# Fitting a minibinder to a DUF4198 domain

The binder covers a patch of strands and bordering loops on the DUF4198 domain-containing protein from an Omnitrophica bacterium. This surface mixes aromatic and aliphatic side chains with polar ones, including histidine, threonine and asparagine.

Target sequence: MKTFRPLPLILLFVAMPCFSHPHFFKEVRFAFERGSDTDQWISVSHITVPYNEIAAGSLPSGESWHLGFAMLKTGTKMKIGSTEIEAGEYTLNAKRESESDWSLLLLPKGKEGSDNQIHLKGELIDGLENEEHLTIEIHPVGDKEHTQVVLEVRFGPYSIQAPIEK

Starting minibinder, 82 residues: MTEKEIYKELTEKVKDKKSFDDIDPVLDEYEKENGFFIGIRDPEEEEDEDGNTKITFTGVVIIPDDDDKNNFKKYEITITVR

Co-folded model of the target and the binder:
């Protein structure tokens, strides 16, 4: 009786297409004053990573997401979400506070540890059409006047908005 | 890894590609192989008189710190493919 040779255990995965979607490095800068040498500006850069509902949507409460390795830079002191921010460079993360609540965290570049984290409580809008890629904007709002500037972090069904005041 | 090493490896891997559709999977695989994150900036395509494509882009390469995701390196590497 010959030994029966089992079929290979390796399931041939259906050839999954190599997932390839553009990852852009995006940079947004807003200047509050005219002039090439002004220090009255704020900028944010990040990679436009895709939103993964399972990864981002299942992030446990208390955990944070790097937002495509976002960097926030300011040339001058300003308020963001009612918190006073010194001029400098910061990493920007989103922390899931609870099932339906997100906040923004800044960490000054060159500082270490959670003791240096700056918590920004953004206004959350939920239930929007799915945004397939993370995008971060700095843009004026208002009907006739553009005196209110907002930092907006947009991913999936969410928009986290924090007012920027000089 | 140094910026020069990354430039050399990426240039080699994309040197025979003819479109961004062909370059994107190479970048995806390179990210996975090294644990990097790469964003494209300033993509350009040009076509010469013979129909040959010249592609230029800047890869913004993020190298995370294993211990602290807020402590990462960033390199901006411009690559031209002829």

All structures and outcomes here come from computation, and none is measured by experiment. Each design is made from the current lead, initially the starting sequence, and replaces it only if predicted to bind better. Mutations are always in the binder, and target residues are identified as such.

## The binder's strands and their surroundings

Q: Characterise the binding outcome of Val60 to Leu with Pro64 to Gln.

A: Greatly impaired binding is predicted. In the lead, these third-strand residues rest on aromatic rings, Val60 on target Phe25 and Pro64 on target Phe69. The mutant cannot be placed reliably on the target. Leucine may crowd one ring, or polar glutamine may suit the other poorly.

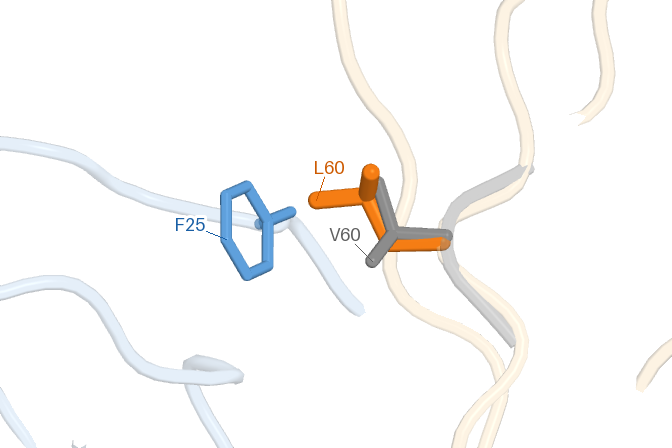
Val60 to Leu beside target Phe25, overlaid on the lead's pose, with the old side chain gray, the new one orange and the target blue. Each close-up shows one of several predicted models, with close polar atoms joined by dashes; the description keeps to bonds found in a majority of the models.

Q: What happens to binding if we go with Glu31 to Met and Asn70 to His?

A: Predicted binding gets weaker. Glu31, in the second helix, hydrogen-bonds to target His23, which methionine only grazes. Loop residue Asn70 hydrogen-bonds to target Thr91 and Asn93 and lies against target Thr91 and Leu107. Of these partners, histidine keeps only Asn93. Either loss could account for the decline.

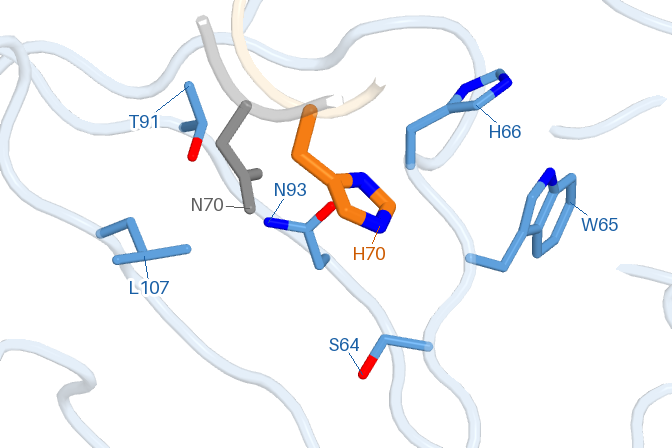
Asn70 to His near target His66, Thr91, Asn93 and Leu107.

Q: Should I prioritize Ile40 to Glu with Phe72 to Lys when choosing which binders to make?

A: No; predicted binding falls sharply, and no dependable complex emerges. Ile40, in the first strand, pairs its backbone with those of target His23 and Phe25. Phe72, in the fourth, nestles against target Phe69, Met71 and Thr91. Bringing charges into these largely nonpolar surroundings probably carries a cost for shedding water.

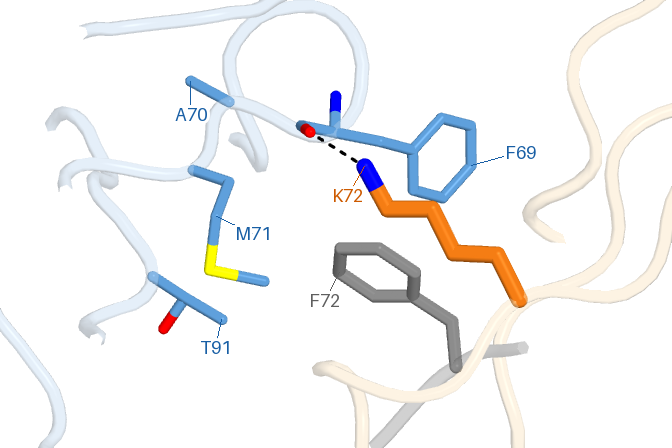
Phe72 to Lys near target Phe69, Met71 and Thr91.

Q: Characterise the effect of Gly39 to Arg with Ile62 to Leu.

A: Modelled binding is severely impaired, leaving the binder's position uncertain. Gly39 lies just within reach of target His23, Phe24, Phe25 and Ile47, where arginine may not fit. Ile62, in the third strand, touches target Phe69, and leucine's different branching could also disturb the fit.

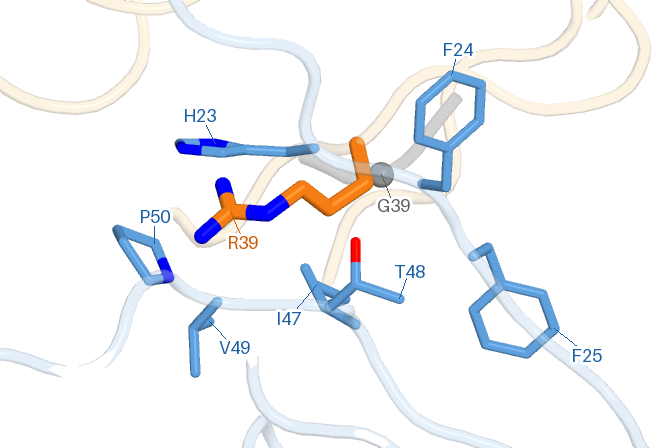
Gly39 to Arg, overlaid on the lead's pose, near target His23, Phe24, Phe25 and Ile47.

Q: What happens with Gly39 to Thr, Ile40 to Val and Phe72 to Trp?

A: Binding is expected to get much weaker, and the model finds no convincing arrangement. Valine can in principle keep Ile40's backbone bonds, so crowding is a plausible explanation. Threonine adds a branch beside the paired strand, and tryptophan enlarges the ring facing target Phe69 and Met71. No single cause is isolated.

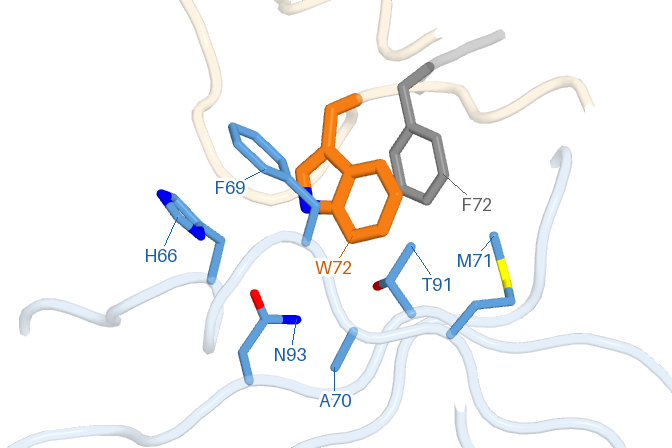
Phe72 to Trp near target His66, Phe69, Met71 and Thr91.

Q: Should I prioritize Phe37 to Asp with Ile40 to Ser?

A: No, deprioritize it; computed binding drops steeply, with no trustworthy placement. Phe37, in the first strand, leans on target Phe69, which a short, charged aspartate would cover poorly. Serine favors strand geometry less than isoleucine does and may loosen the backbone pairing.

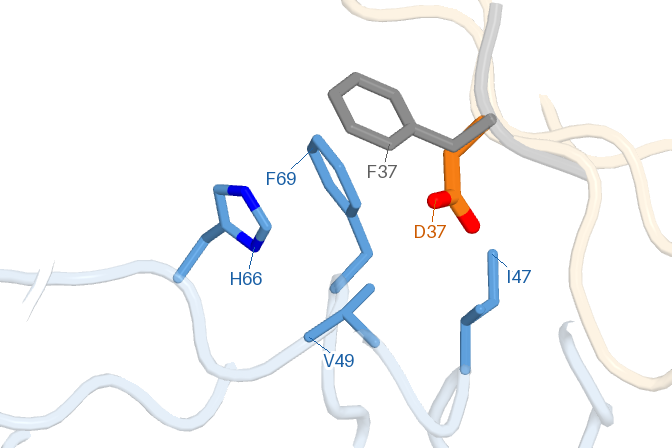
Phe37 to Asp, overlaid on the lead's pose, near target Ile47, Val49, His66 and Phe69.

## The second helix, first strand and loops

Q: Characterise the binding outcome of Asp21 to Glu with Phe36 to Val.

A: Improved binding is predicted, and both mutations enter the current lead. Neither helix position 21 nor loop position 36 touches the target consistently, before or after. Elsewhere, the binder's Asp24 gains a backbone hydrogen bond to target Ser20, and Asp28 also hydrogen-bonds to that serine. The helix may settle differently, but direct contacts do not explain the gain.

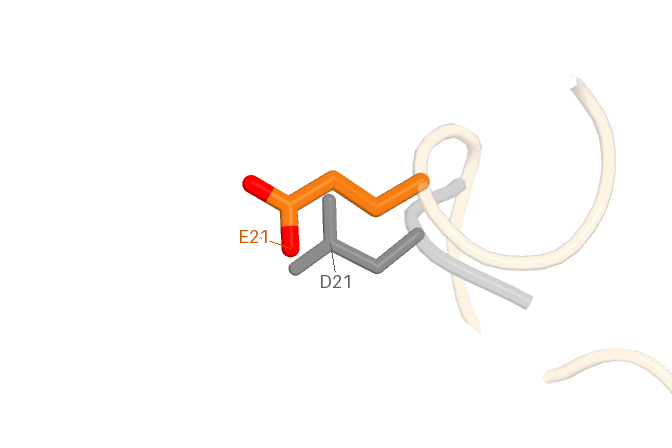
Asp21 to Glu, with no target residue close enough to draw.

Q: What happens if we go with Asp28 to Thr, Glu31 to His and Arg41 to Ile?

A: Predicted binding gets far weaker. In the lead, Asp28 hydrogen-bonds to target Ser20 and His23, Glu31 now only brushes that histidine, and Arg41 lies against target Phe25. The mutant has no well-defined bound position, so disruption of the helix's polar contacts or the strand's packing remains an inference.

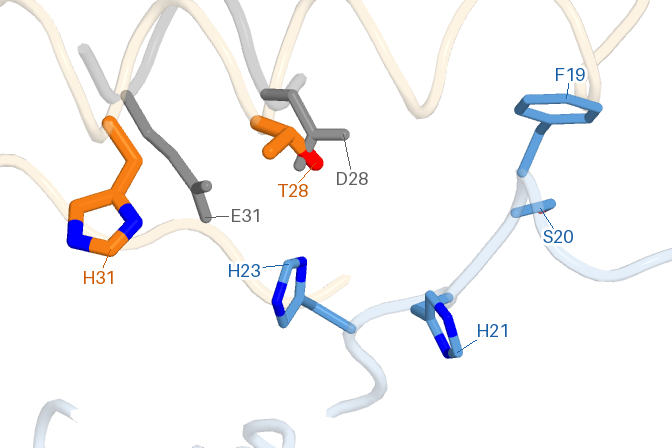
Asp28 to Thr and Glu31 to His near target Ser20, His21 and His23.

Q: Should I prioritize Asp24 to Ser, Phe37 to Lys and Lys69 to Ala?

A: Yes; predicted binding rises, and all three are carried forward. Lys37 keeps phenylalanine's packing against target Ile47 and Phe69 and adds a salt bridge to target Glu53. Lysine suits such a site because its charge sits at the end of a hydrocarbon chain.

Ala69 gives up contact with target Ser64 and only skims target His66 and Phe69. Ser24 loses aspartate's hydrogen bonds to target Ser20 and His23, and the binder's Pro25, Leu27 and Asp28 also lose contacts with that loop. The salt bridge may offset these losses, though its contribution is not isolated.

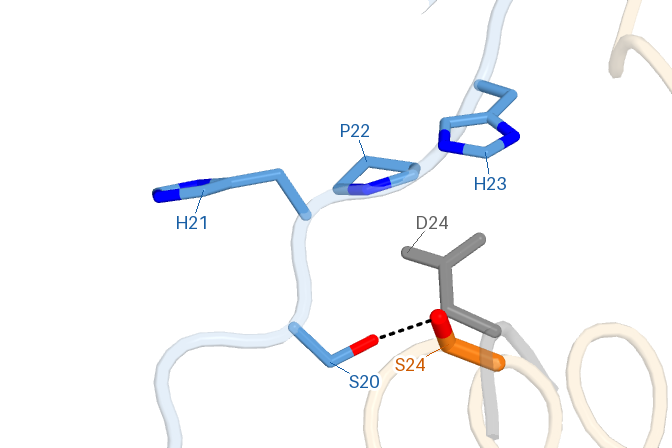
Asp24 to Ser near target Ser20, His21, Pro22 and His23.

## Around the fourth strand

Q: Characterise the effect of Phe72 to Tyr with Lys74 to Tyr.

A: Computed binding is greatly impaired. Tyr72 still meets target Phe69, Met71 and Thr91. Tyr74 removes a positive charge near target Lys73, lies against target Phe25 and Met71, and hydrogen-bonds to the backbone of target Phe69. These changes look favorable, but the binder's Asn70 loses its hydrogen bond to target Asn93. That may contribute, although the contacts hardly explain so large a decline.

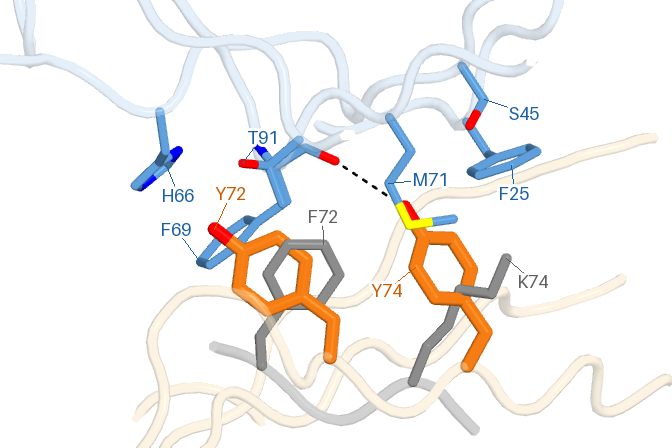
Phe72 to Tyr and Lys74 to Tyr near target Phe25, Phe69, Met71 and Thr91.

Q: What happens with Lys37 to Phe, Asn71 to Asp and Phe72 to Arg?

A: Binding is predicted to weaken. Phe37 retains contact with target Phe69 but loses target Ile47 and the bridge to target Glu53. Asp71 loses asparagine's faint contact with target Glu112, perhaps through repulsion. Arg72 stays against target Phe69 and Thr91 and bonds to the former's backbone, but leaves target Met71.

Elsewhere, Asn70 gains packing with target Leu107, and Lys74 is no longer close to target Lys73. The losses apparently outweigh these benefits.

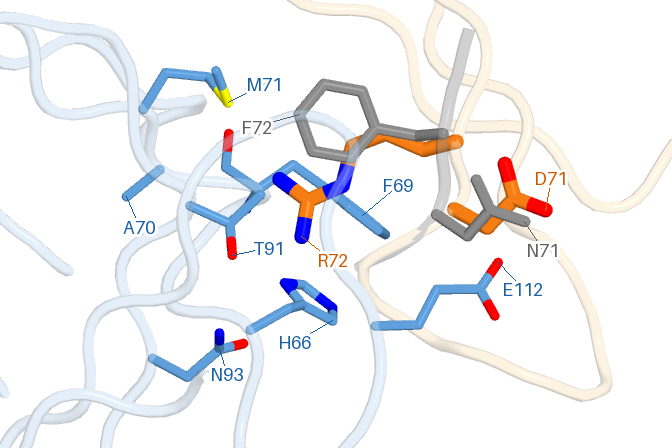
Phe72 to Arg and Asn71 to Asp with target Phe69, Met71, Thr91 and Glu112.

## Helix and loop contacts, and the paired strand

Q: Should I prioritize Glu31 to Asn with Asp68 to Glu?

A: No; expected binding falls a long way, and the modelled complex becomes unreliable. In the lead, Glu31 makes only glancing contact with target His23, as does loop residue Asp68 with target Glu112 and Gly113. A longer acid might approach the target's negative charge more closely, but such light contacts leave the result largely unexplained.

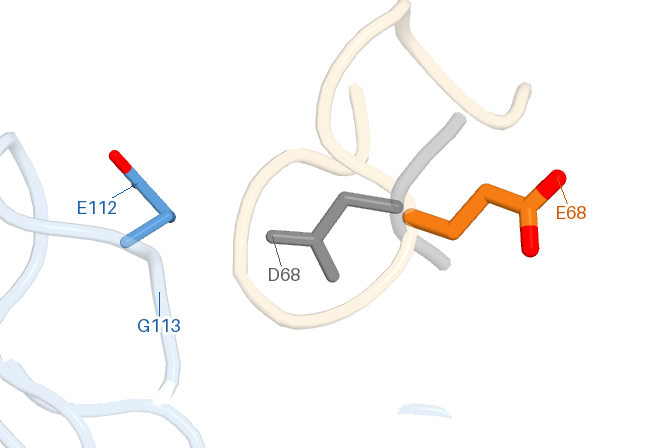
Asp68 to Glu, overlaid on the lead's pose, near target Glu112 and Gly113.

Q: Characterise the binding outcome of Gly39 to Asn with Ile40 to Arg.

A: Severely impaired binding is predicted, without a credible bound structure. Besides pairing with the target backbone, Ile40 in this lead rests on target Phe24. Arginine would put charge there, while asparagine adds bulk next door. Every replacement of Gly39 fares similarly, which suggests limited room, although each comes with other mutations.

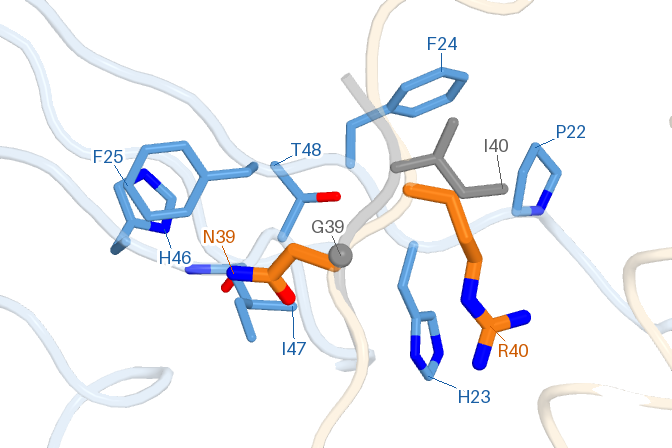
Ile40 to Arg and Gly39 to Asn, overlaid on the lead's pose, near target His23, Phe24, Phe25 and Ile47.

Q: What happens if we go with Ser24 to Arg and Asn70 to Val?

A: Modelled binding gets much weaker, and the binder finds no clear seat. Valine's side chain cannot reproduce Asn70's hydrogen bonds to target Thr91 and Asn93. Arginine may also be awkward where little Ser24 skirts target Ser20, His21 and Pro22.

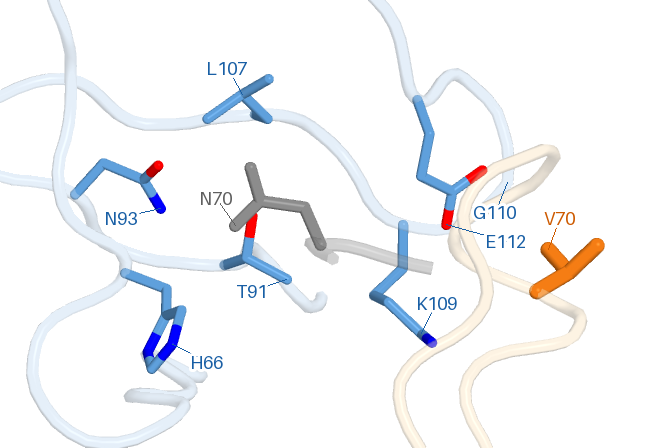
Asn70 to Val, overlaid on the lead's pose, near target Thr91, Asn93 and Leu107.

Q: Should I prioritize Ser24 to Trp with Phe72 to Leu?

A: No, deprioritize it; predicted binding falls. Trp24 replaces serine's light touch with packing against target Pro22 and Phe24, but Leu72 keeps only target Phe69, losing target Met71 and Thr91. The binder shifts, bringing Pro25 onto target Ser20, Asn70 onto target Leu107, and Asp68 near the like charge of target Glu112. The added packing seems insufficient to offset that repulsion and the missing ring.

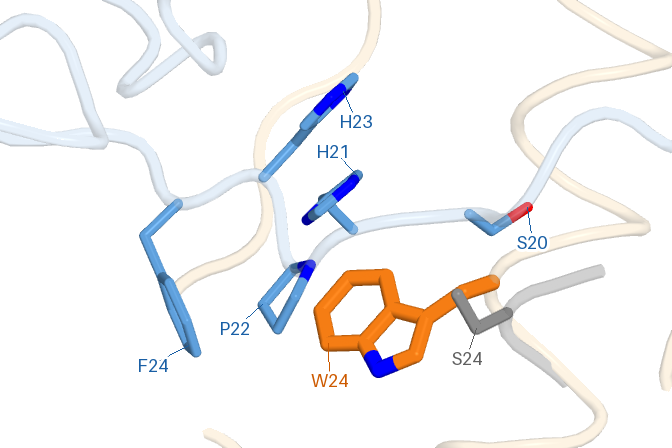
Ser24 to Trp near target Ser20, Pro22, His23 and Phe24.

Q: Characterise the effect of Phe20 to Leu with Asp28 to Asn.

A: Predicted binding improves, and this design becomes the current lead. Helix position 20 has no persistent target contact with either side chain. Asp28 grazes target Ser20, whereas neutral Asn28 grazes target His21 and His23. Meanwhile, Ser24 settles against target Pro22. A small adjustment of the helix is plausible, but neither mutation can be credited alone.

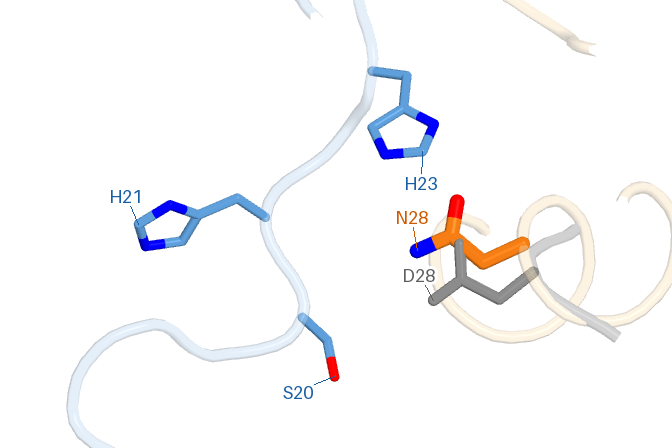
Asp28 to Asn near target Ser20, His21 and His23.

## The whole interface

This lead is the best design overall and is predicted to bind far better than the start. It carries Phe20 to Leu, Asp21 to Glu, Asp24 to Ser, Asp28 to Asn, Phe36 to Val, Phe37 to Lys and Lys69 to Ala.

Final sequence: MTEKEIYKELTEKVKDKKSLEDISPVLNEYEKENGVKIGIRDPEEEEDEDGNTKITFTGVVIIPDDDDANNFKKYEITITVR

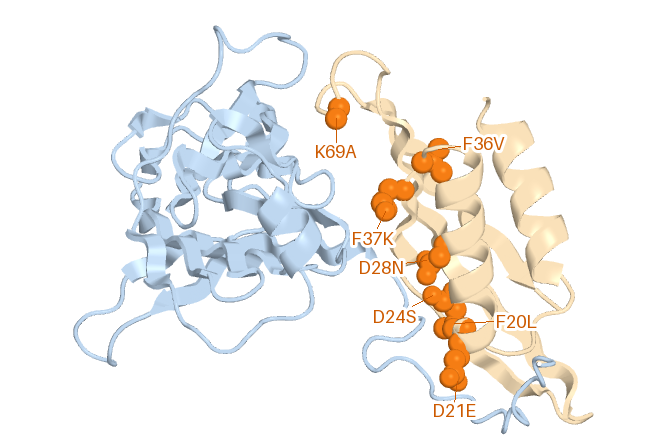
The final complex, with the target pale blue, the binder pale orange and side chains that differ from the start as orange spheres.

The predictions favor a binder strand that pairs with target His23 and Phe25 through Ile40, with glycine beside it at 39. Around it, they favor hydrocarbon packing: Val60 and the stem of Arg41 on target Phe25, Ile62 and Pro64 on target Phe69, and Phe72 across target Phe69 and Met71. Lysine at 37 covers target Ile47, Val49 and Phe69, although its salt bridge is not among the final contacts.

At the margins, they favor Asn70 hydrogen-bonding to target Thr91 and Asn93, Glu31 bonding to target His23, and a small serine at 24 against target Pro22.

Because mutations always come in groups, advice on single positions is tentative. The predictions argue against bulk at 24 or 39, an acid at 37, and replacing Glu31, Ile40, Asn70 or Phe72. Every predicted gain leaves those four residues intact and includes a modest change in the second helix.